Target: UPF0735 ACT domain-containing protein CJ218_00935, from Gemella

Target sequence: MDNEKVYYIIREDVLPEAVKKTIIMKKALEENPKLSILEASKRFDLSRSAFYKYKDTIFPIQEIQRQSILSLSIDVDDIPGILGRVLSVVNEEKCSVLTIHQTVPINSRATIIISLEIDPVHTNIEKLTKRIQNLEFVNKIKVIGVSM

Starting binder: SEEAIRRIKEQIEEVEELIPGLEPQLPRKRTFTAVYNGAYVFESLEEFLEFLQAKKRRLEEELRALEAQ

Co-folded model of the target and the binder:
């Protein structure tokens, strides 16, 4: 999705006919590698110029990646295996790990900064953070941010 | 010494906790980076796991040598 463009969610039944034809034609071309644009243009009664005008402006919801990045800062005691214990909770909550940054320990304390790929509809951020906070030797957890 | 053995066992414990924490992430097909202990940089999960497995083997070998004394 282009960061400079604004997108909206619209029901299919209210789309202009040319846009609906673009969706159907794009799907047909993807499913049939031997189908030419000229043949598809005739089949779906949509000019090639209209197809190119709309083809990159509309997407089915499943093709839009709806991933959010949850960033956490976790202050811990520097004990053997603390990162592994944090990761165990992350795995149980079905989150995908993108980055881990564990600092050099200072005064037997360290910080774990972790970025997770989450589905904001299905991931219970409050449950995840509470479970990590409740681990022994975890002193504080802070949500740094959620980005889309 | 007894202190050296204790420190090695603590390092083995860390690695043994971390490996199973990372392995479930393997099938998730994504970019991954890690900075471990403020110094070691890994650009993939596989690279990190290989490092940890090699570290475990070296630590276990060193432990055996110390305990044989």
């Amino acid at each position: 999705m282009d960061n400079e463009k604004v997108y909206y969610i619209i029901r299919e039944d209210v789309l202009p006919e040319a846009v609906k034809k673009t969706i159907i034609m794009k799907k047909a071309l993807e499913e049939n590698p031997k189908l030419s644009i000229l043949e598809a243009s005739k089949r779906f009664d949509l000019s090639r110029s209209a197809f190119y005008k709309y083809k990159d402006t509309i997407f089915p919801i499943q093709e839009i990646q709806r991933q959010s990045i949850l960033s956490l800062s976790i202050d811990v005691d520097d004990i053997p295996g603390i990162l592994g214990r944090v990761l165990s909770v992350v795995n149980e909550e079905k989150c995908s790990v993108l980055t881990i940054h564990q600092t050099v320990p200072i005064n037997s304390r360290a910080t774990i900064i972790i970025s997770l790929e989450i589905d904001p509809v299905h991931t219970n951020i409050e449950k995840l953070t509470k479970r990590i906070q409740n681990l022994e030797f975890v002193n504080k957890i802070k949500v740094i941010g959620v980005s889309m | 010494s007894e202190e050296a053995i204790r420190r090695i066992k603590e390092q083995i414990e860390e690695v043994e906790e971390l490996i199973p924490g990372l392995e479930p992430q393997l099938p998730r097909k994504r970019t991954f980076t890690a900075v471990y202990n403020g110094a070691y940089v890994f650009e993939s999960l596989e690279e990190f796991l290989e490092f940890l497995q090699a570290k475990k083997r070296r630590l276990e070998e060193e432990l055996r040598a110390l305990e044989a004394q």

All structures and binding outcomes here are computed predictions, not measurements.

## Round 1: position 36

Q: Tyr36, on the binder's first strand, grazes target Gln102. How does Tyr36Leu compare with the starting design, our first incumbent?

A: It scores far below it, and no reliable binding pose emerges. The tyrosine may matter more than its light contact suggests, perhaps by supporting the binder's fold.

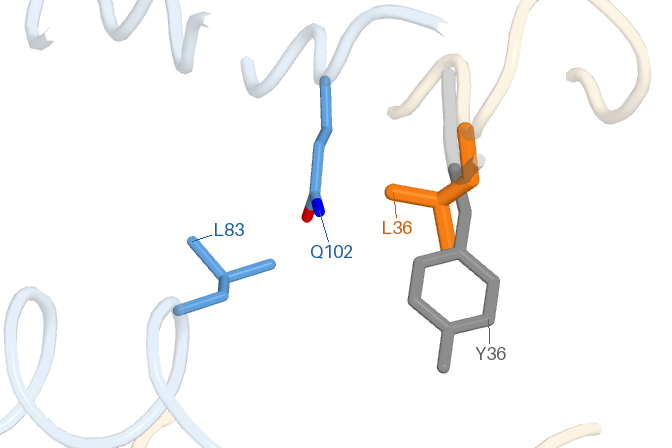
Tyr36Leu near Leu83 and Gln102, with the old side chain gray, the new one orange and target residues blue. Dashes in these pictures mark polar contacts in a single prediction; the description keeps to bonds found in a majority of the models.

## Round 2: positions 25 and 36

Q: Gln25, in the binder's first helix, hydrogen-bonds to target Asn91 and the backbone of Cys95 and Val97, and packs against Ser96 and Val97. Tyr36 brushes target Gln102. What does Gln25Glu/Tyr36Phe do?

A: The modelled interface deteriorates sharply, leaving the pose uncertain. Glutamate cannot donate hydrogen bonds as glutamine does, and phenylalanine lacks tyrosine's hydroxyl. Either loss could be responsible.

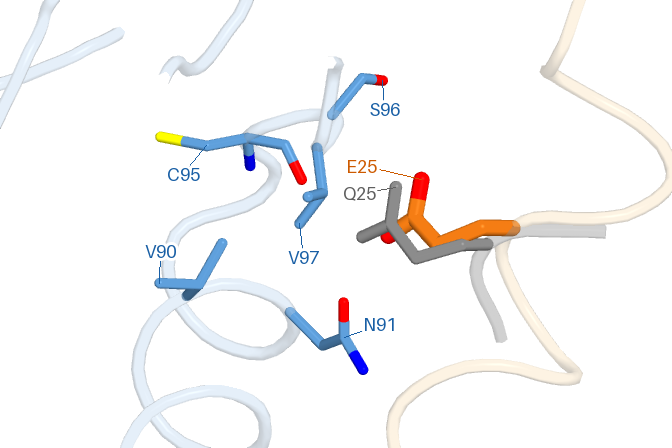
Gln25Glu with target Asn91, Cys95, Ser96 and Val97.

## Round 3: position 14

Q: Glu14, in the first helix, rests against target Pro80. What follows from Glu14Gly?

A: The modelled interface improves, and this becomes the incumbent. Gly14 only skims target Pro80 and Gly81. Binder Glu10 and Glu13 ease off Pro80, while Glu17 trades packing on Gly81 for a salt bridge with target Arg85. Binder Leu18 gains packing against target Gly84, and Tyr36 against Leu83. Removing the side chain probably lets the helix settle differently.

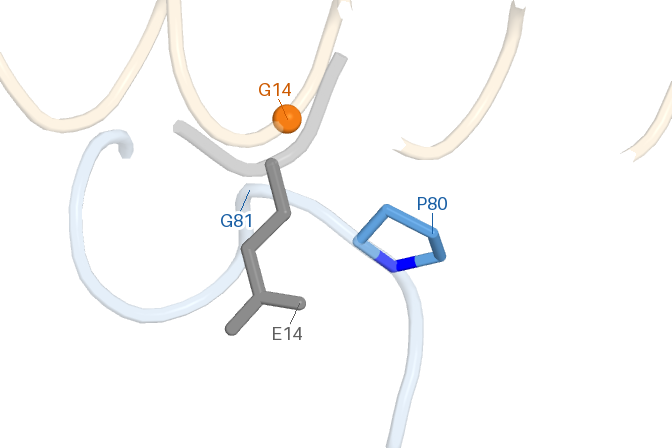
Glu14Gly beside target Pro80 and Gly81.

## Round 4: positions 31 and 37

Q: In the binder's loops, Thr31 lightly touches target Leu98, and Asn37 bonds to target Gln102 both backbone to backbone and through another hydrogen bond. How does Thr31His/Asn37Gln fare?

A: It scores above the incumbent and replaces it, keeping Gly14. His31 still just grazes Leu98, Gln37 retains only the backbone bond, and binder Arg28 gains packing against target Lys94. These changes do not clearly explain the gain, and neither mutation can be credited alone.

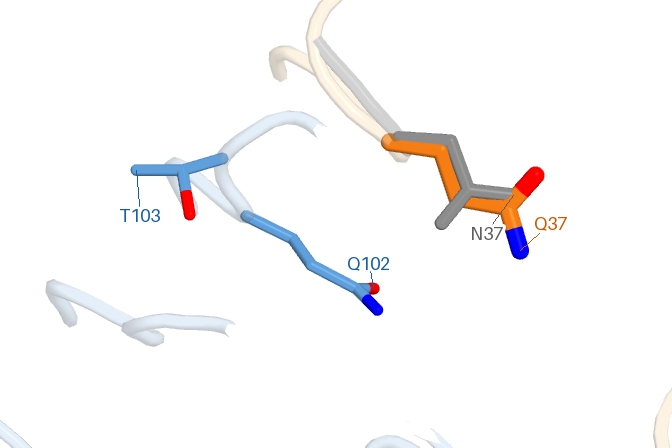
Asn37Gln beside target Gln102 and Thr103.

## Round 5: position 33

Q: The backbone of strand residue Thr33 pairs with target Leu98 and Ile100. What is the effect of Thr33Leu?

A: The variant is expected to be a weaker binder. The pairing survives and binder Arg30 gains contact with Leu98, but Arg28 loses its contacts with target Lys94 and Cys95, and Phe32 its packing against target Val97. A larger, nonpolar side chain may displace the adjoining loop.

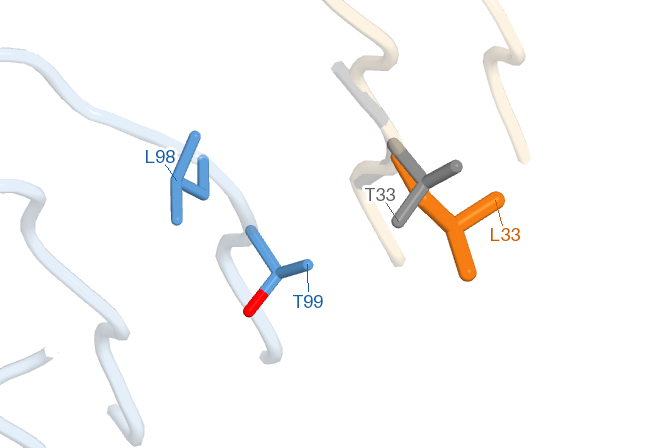
Thr33Leu beside target Leu98 and Thr99.

## Round 6: position 25

Q: Gln25 hydrogen-bonds to target Asn91, Cys95 and Val97. What happens with Gln25Val?

A: The design scores far below the incumbent and has no dependable pose. Valine's short hydrocarbon side chain cannot make those bonds, which suggests that the glutamine is an anchor.

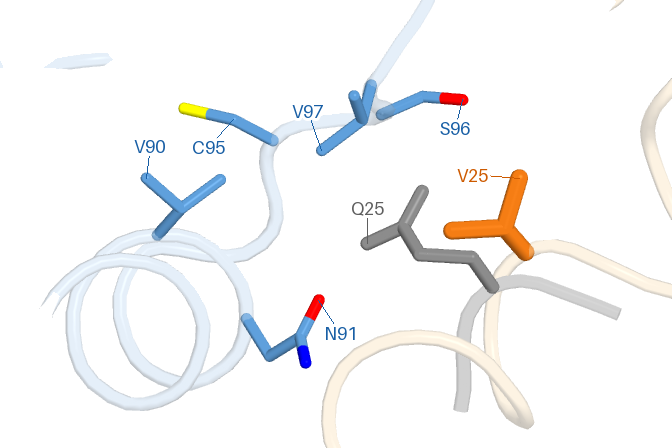
Gln25Val with target Asn91, Cys95, Ser96 and Val97.

## Round 7: position 35

Q: Strand residue Val35 pairs its backbone with target Ile100 and Gln102 and lies against His101. How does Val35Tyr compare?

A: The modelled interface deteriorates. Tyr35 keeps these contacts, but binder Arg28 gives up target Lys94, Cys95 and Ser96 for a bond to the Val97 backbone. The bulky ring may shift how the binder sits.

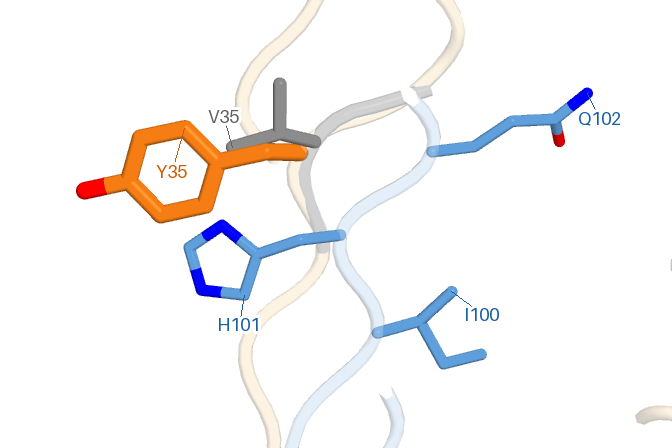
Val35Tyr with target Ile100, His101 and Gln102.

## Round 8: position 33

Q: Thr33 makes backbone hydrogen bonds with target Leu98 and Ile100. Where does Thr33Ser land?

A: It scores level with the incumbent, which stays. The backbone bonds persist. Compared with leucine, a small polar side chain seems to suit this position, and threonine's methyl appears dispensable.

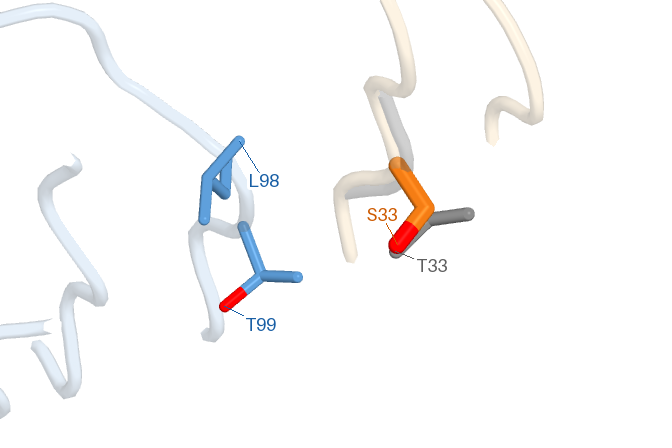
Thr33Ser beside target Leu98 and Thr99.

## Round 9: positions 24 and 43

Q: Pro24, in the first helix, packs against target Asn91, while binder loop residue Glu43 has no lasting target contact. What comes of Pro24Glu/Glu43Leu?

A: This pair scores below the incumbent. Glu24 still meets Asn91 and Leu43 makes no steady contact, so the contacts leave the decline unexplained.

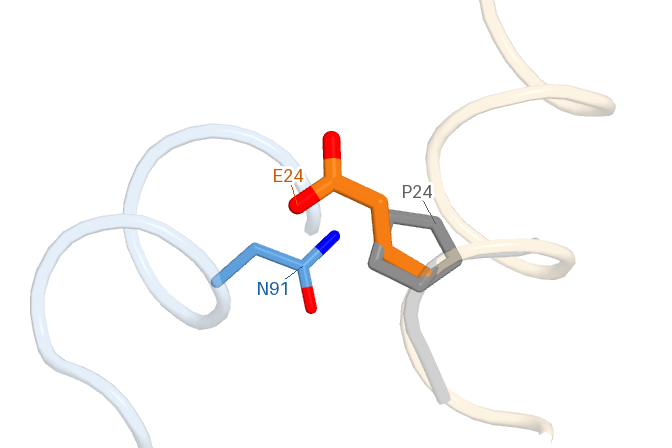
Pro24Glu beside target Asn91.

## Round 10: positions 32 and 33

Q: Binder loop residue Phe32 packs against target Val97 and Ile100, and Thr33 pairs with Leu98 and Ile100. How does Phe32Leu/Thr33Leu do?

A: It is expected to be a much weaker binder. The strand pairing holds, but Leu32 only brushes Val97 and Leu98, and binder Arg28 swaps its bond to target Cys95 for one to Ser96. Thr33Leu alone cost less, so the phenyl ring probably provides hydrophobic packing that leucine cannot.

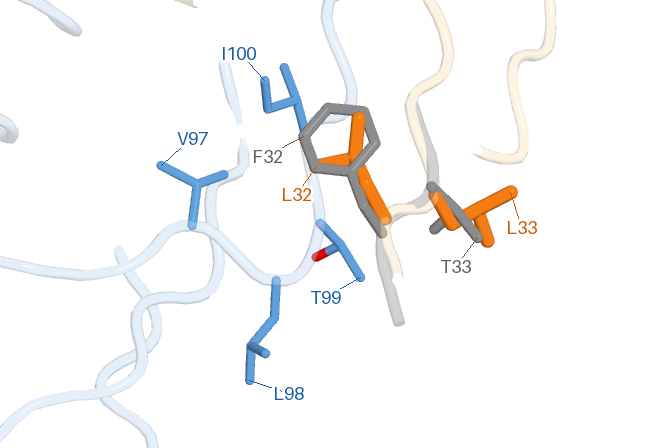
Phe32Leu/Thr33Leu with target Val97, Leu98, Thr99 and Ile100.

## Round 11: positions 24 and 29

Q: Pro24 sits against target Asn91, and binder loop residue Lys29 has no steady partner on the target. What does Pro24Glu/Lys29Ser change?

A: The modelled interface is about as good as before, so the incumbent remains. Glu24 keeps the Asn91 contact, Ser29 bonds to the target's Val97 backbone, and binder Arg28 leaves target Lys94. Either Glu43Leu caused the decline in round 9, or Ser29 offsets a cost of Glu24.

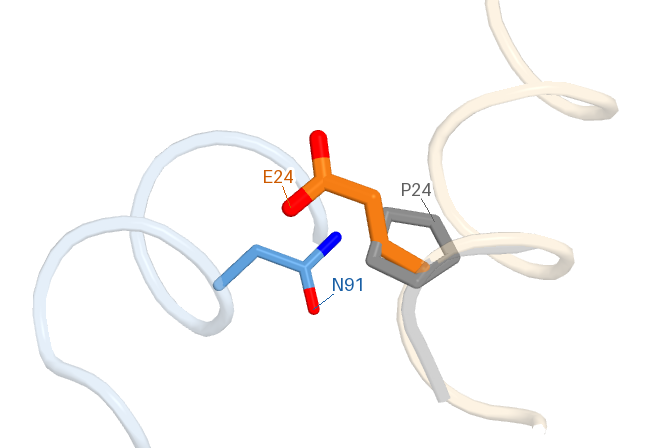
Pro24Glu next to target Asn91.

## Round 12: positions 25 and 35

Q: Gln25 bonds to target Asn91, Cys95 and Val97, while Val35 pairs with Ile100 and Gln102 and touches His101. What is predicted for Gln25Val/Val35Arg?

A: It scores far below the incumbent, with no trustworthy pose. Gln25Val did the same alone, so little can be learned about Arg35 except that it offers no rescue.

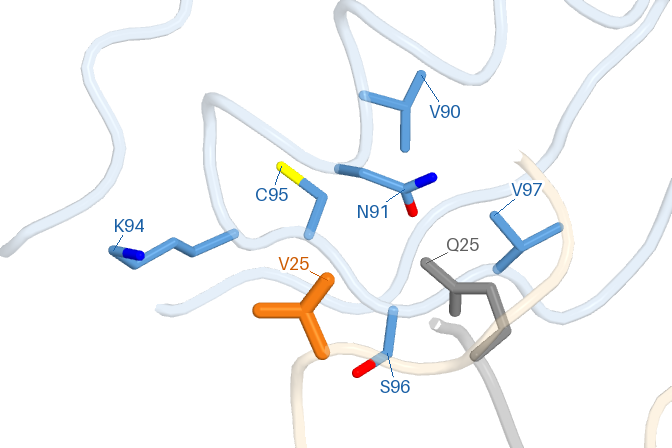
Gln25Val laid onto the earlier design's pose, near target Asn91, Lys94, Cys95, Ser96 and Val97.

## Round 13: positions 17 and 25

Q: In the first helix, Glu17 forms a salt bridge with target Arg85, and Gln25 bonds to Asn91, Cys95 and Val97. How does Glu17His/Gln25Asn perform?

A: The modelled interface deteriorates greatly. His17 skims target Gly81, Gly84 and Arg85, Asn25 holds only Val97, and binder Arg28 loses target Lys94 and Cys95. Asparagine keeps the amide but is one carbon shorter, plausibly too short to span the site, though His17 may share the blame.

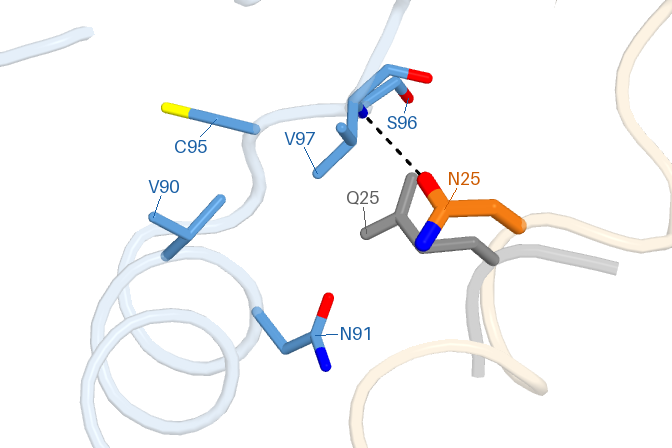
Gln25Asn with target Asn91, Cys95, Ser96 and Val97.

## Round 14: positions 10 and 36

Q: Helix residue Glu10 grazes target Pro80, and Tyr36 now packs against target Leu83 and Gln102. What results from Glu10Lys/Tyr36His?

A: A much weaker binder is expected. Lys10 still grazes Pro80. His36 hydrogen-bonds to Gln102 but loses the tyrosine's packing, and binder Arg28 loses target Lys94, Cys95 and Ser96. The larger contact change points tentatively to His36.

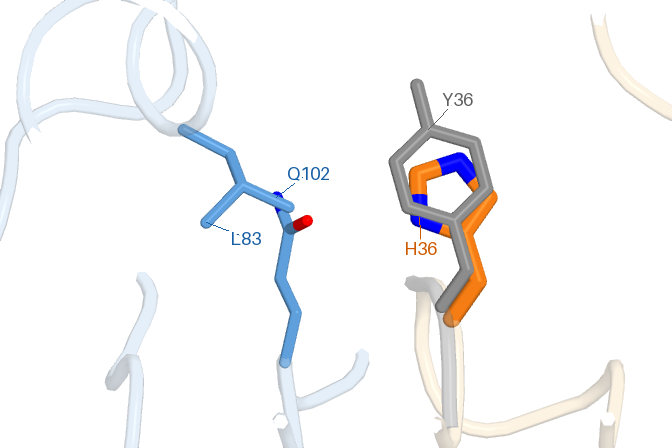
Tyr36His with target Leu83 and Gln102.

## Round 15: position 48

Q: Phe48, in the binder's second helix, makes only glancing contact with target Leu83. What does Phe48His do?

A: It scores far below the incumbent. His48 has no steady target contact, and binder Phe32 stops packing against target Val97. A polar ring may unsettle the hydrophobic core that positions the binding surface.

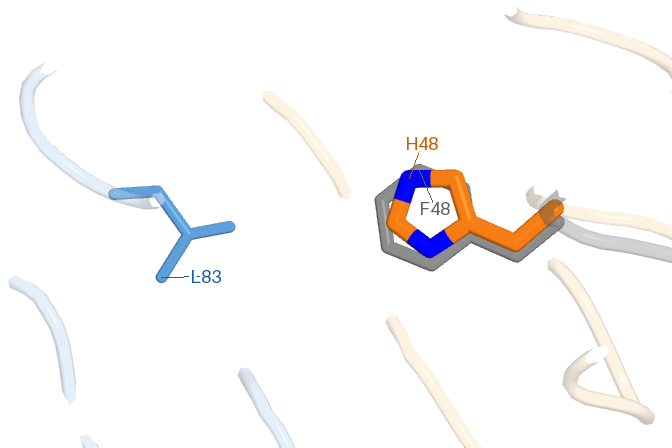
Phe48His near target Leu83.

## Round 16: position 34

Q: Strand residue Ala34 lightly touches target Ile100. How does Ala34Gly compare?

A: The modelled interface deteriorates. Gly34 keeps the light contact, but binder Arg28 loses target Lys94 and Cys95. Glycine's flexibility may loosen the strand that pairs with the target.

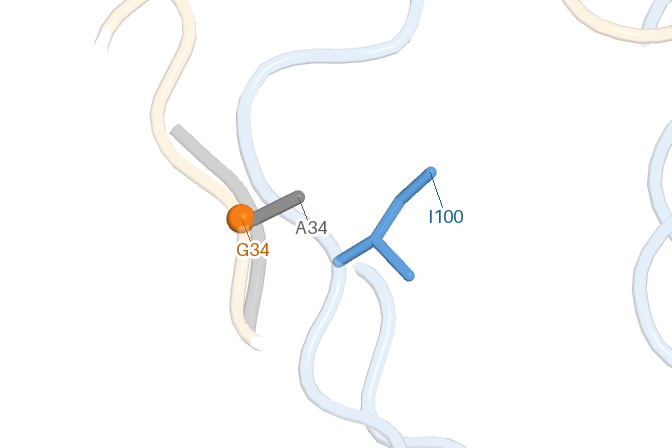
Ala34Gly beside target Ile100.

## Round 17: positions 17 and 18

Q: Glu17 pairs with target Arg85, and its helix neighbor Leu18 packs against target Leu83 and Gly84. What follows from Glu17Ala/Leu18Phe?

A: The variant scores far below the incumbent, and its pose cannot be placed reliably. Alanine removes the salt bridge and phenylalanine may crowd the target's helix, but their effects are not separated here.

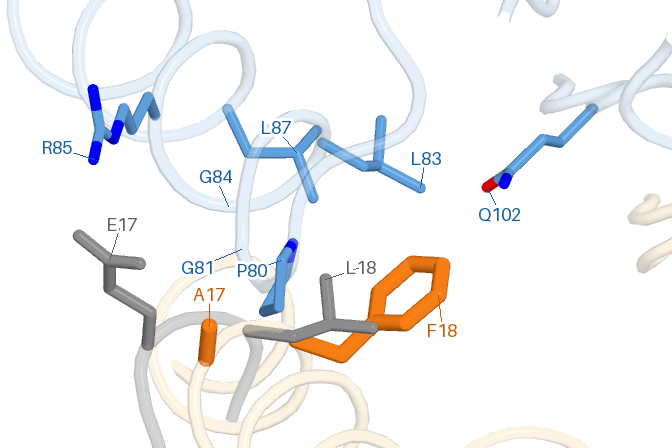
Glu17Ala/Leu18Phe near target Leu83, Gly84, Arg85 and Leu87.

## Round 18: position 36

Q: Tyr36 lies against target Leu83 and Gln102. What does Tyr36His do by itself?

A: It is expected to be a far weaker binder, so this mutation suffices to explain round 14. His36 again trades packing for a hydrogen bond to Gln102. Binder Arg28 moves from target Lys94, Cys95 and Ser96 to Val97, and Arg30 gains contact with Leu98. Since leucine also fared poorly, the position seems to need tyrosine's large aromatic side chain.

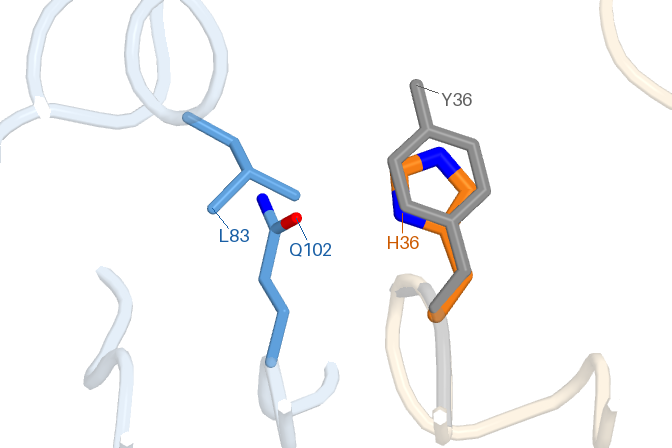
Tyr36His beside target Leu83 and Gln102.

## Round 19: position 17

Q: Glu17 makes a salt bridge with target Arg85. How does the charge reversal Glu17Arg fare?

A: It scores about the same as the incumbent, which is retained. Arg17 packs against target Gly81, Gly84 and Arg85 despite the nearby like charge, and binder Arg28 again shifts to target Val97. The salt bridge appears replaceable, perhaps by this packing. That casts more suspicion on Asn25 and Phe18 in rounds 13 and 17, without proving their role.

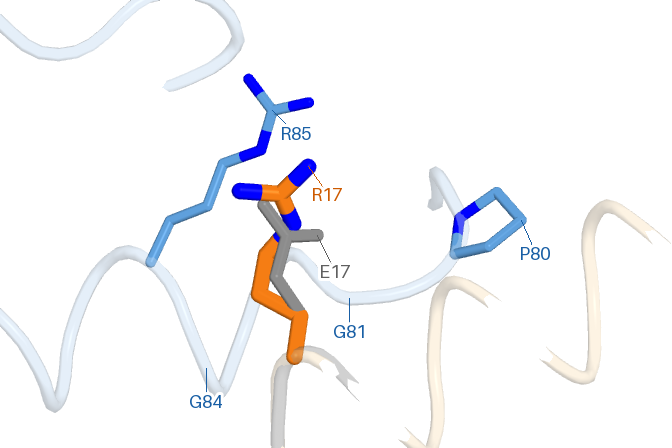
Glu17Arg with target Pro80, Gly81, Gly84 and Arg85.

## The resulting design

The best design is the round 4 incumbent, carrying Glu14Gly/Thr31His/Asn37Gln. It scores far above the start, and its interface is predicted with confidence.

Final binder: SEEAIRRIKEQIEGVEELIPGLEPQLPRKRHFTAVYQGAYVFESLEEFLEFLQAKKRRLEEELRALEAQ

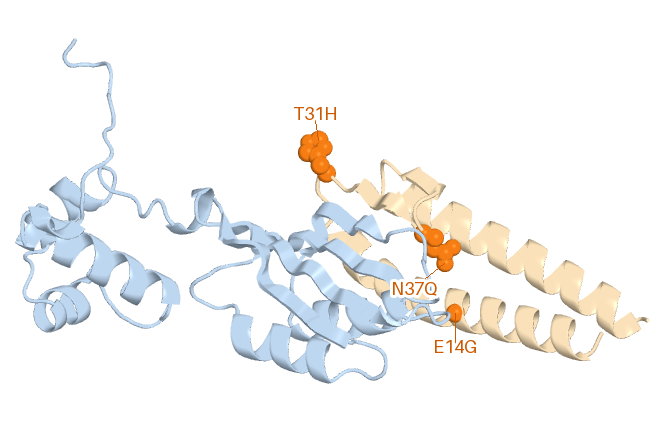
The final complex, with the target pale blue, the binder pale orange and side chains that differ from the start as orange spheres.

The predictions favor a binder that pairs its backbone with the target strand at Leu98, Ile100 and Gln102, using positions 33, 35, 37 and 38. Along that binder strand, they prefer threonine or serine to leucine at 33, alanine to glycine at 34, and valine to tyrosine at 35.

They also favor a helix laid against the target's helix, with glycine at binder position 14 near target Pro80 and leucines at 18 and 22 against target Leu83 and Leu87. Binder position 25 appears to need glutamine's long, neutral amide to reach target Asn91, Cys95 and Val97. Binder Arg28 lies along target Lys94 to Ser96, though losing those contacts is not always costly, and position 17 accepts either glutamate or arginine.

Finally, the predictions favor keeping three binder aromatics: Phe32 against target Val97 and Ile100, Tyr36 against Leu83 and Gln102, and Phe48, probably as core support. Smaller or more polar replacements for these rings are best avoided, as is shortening or charging Gln25.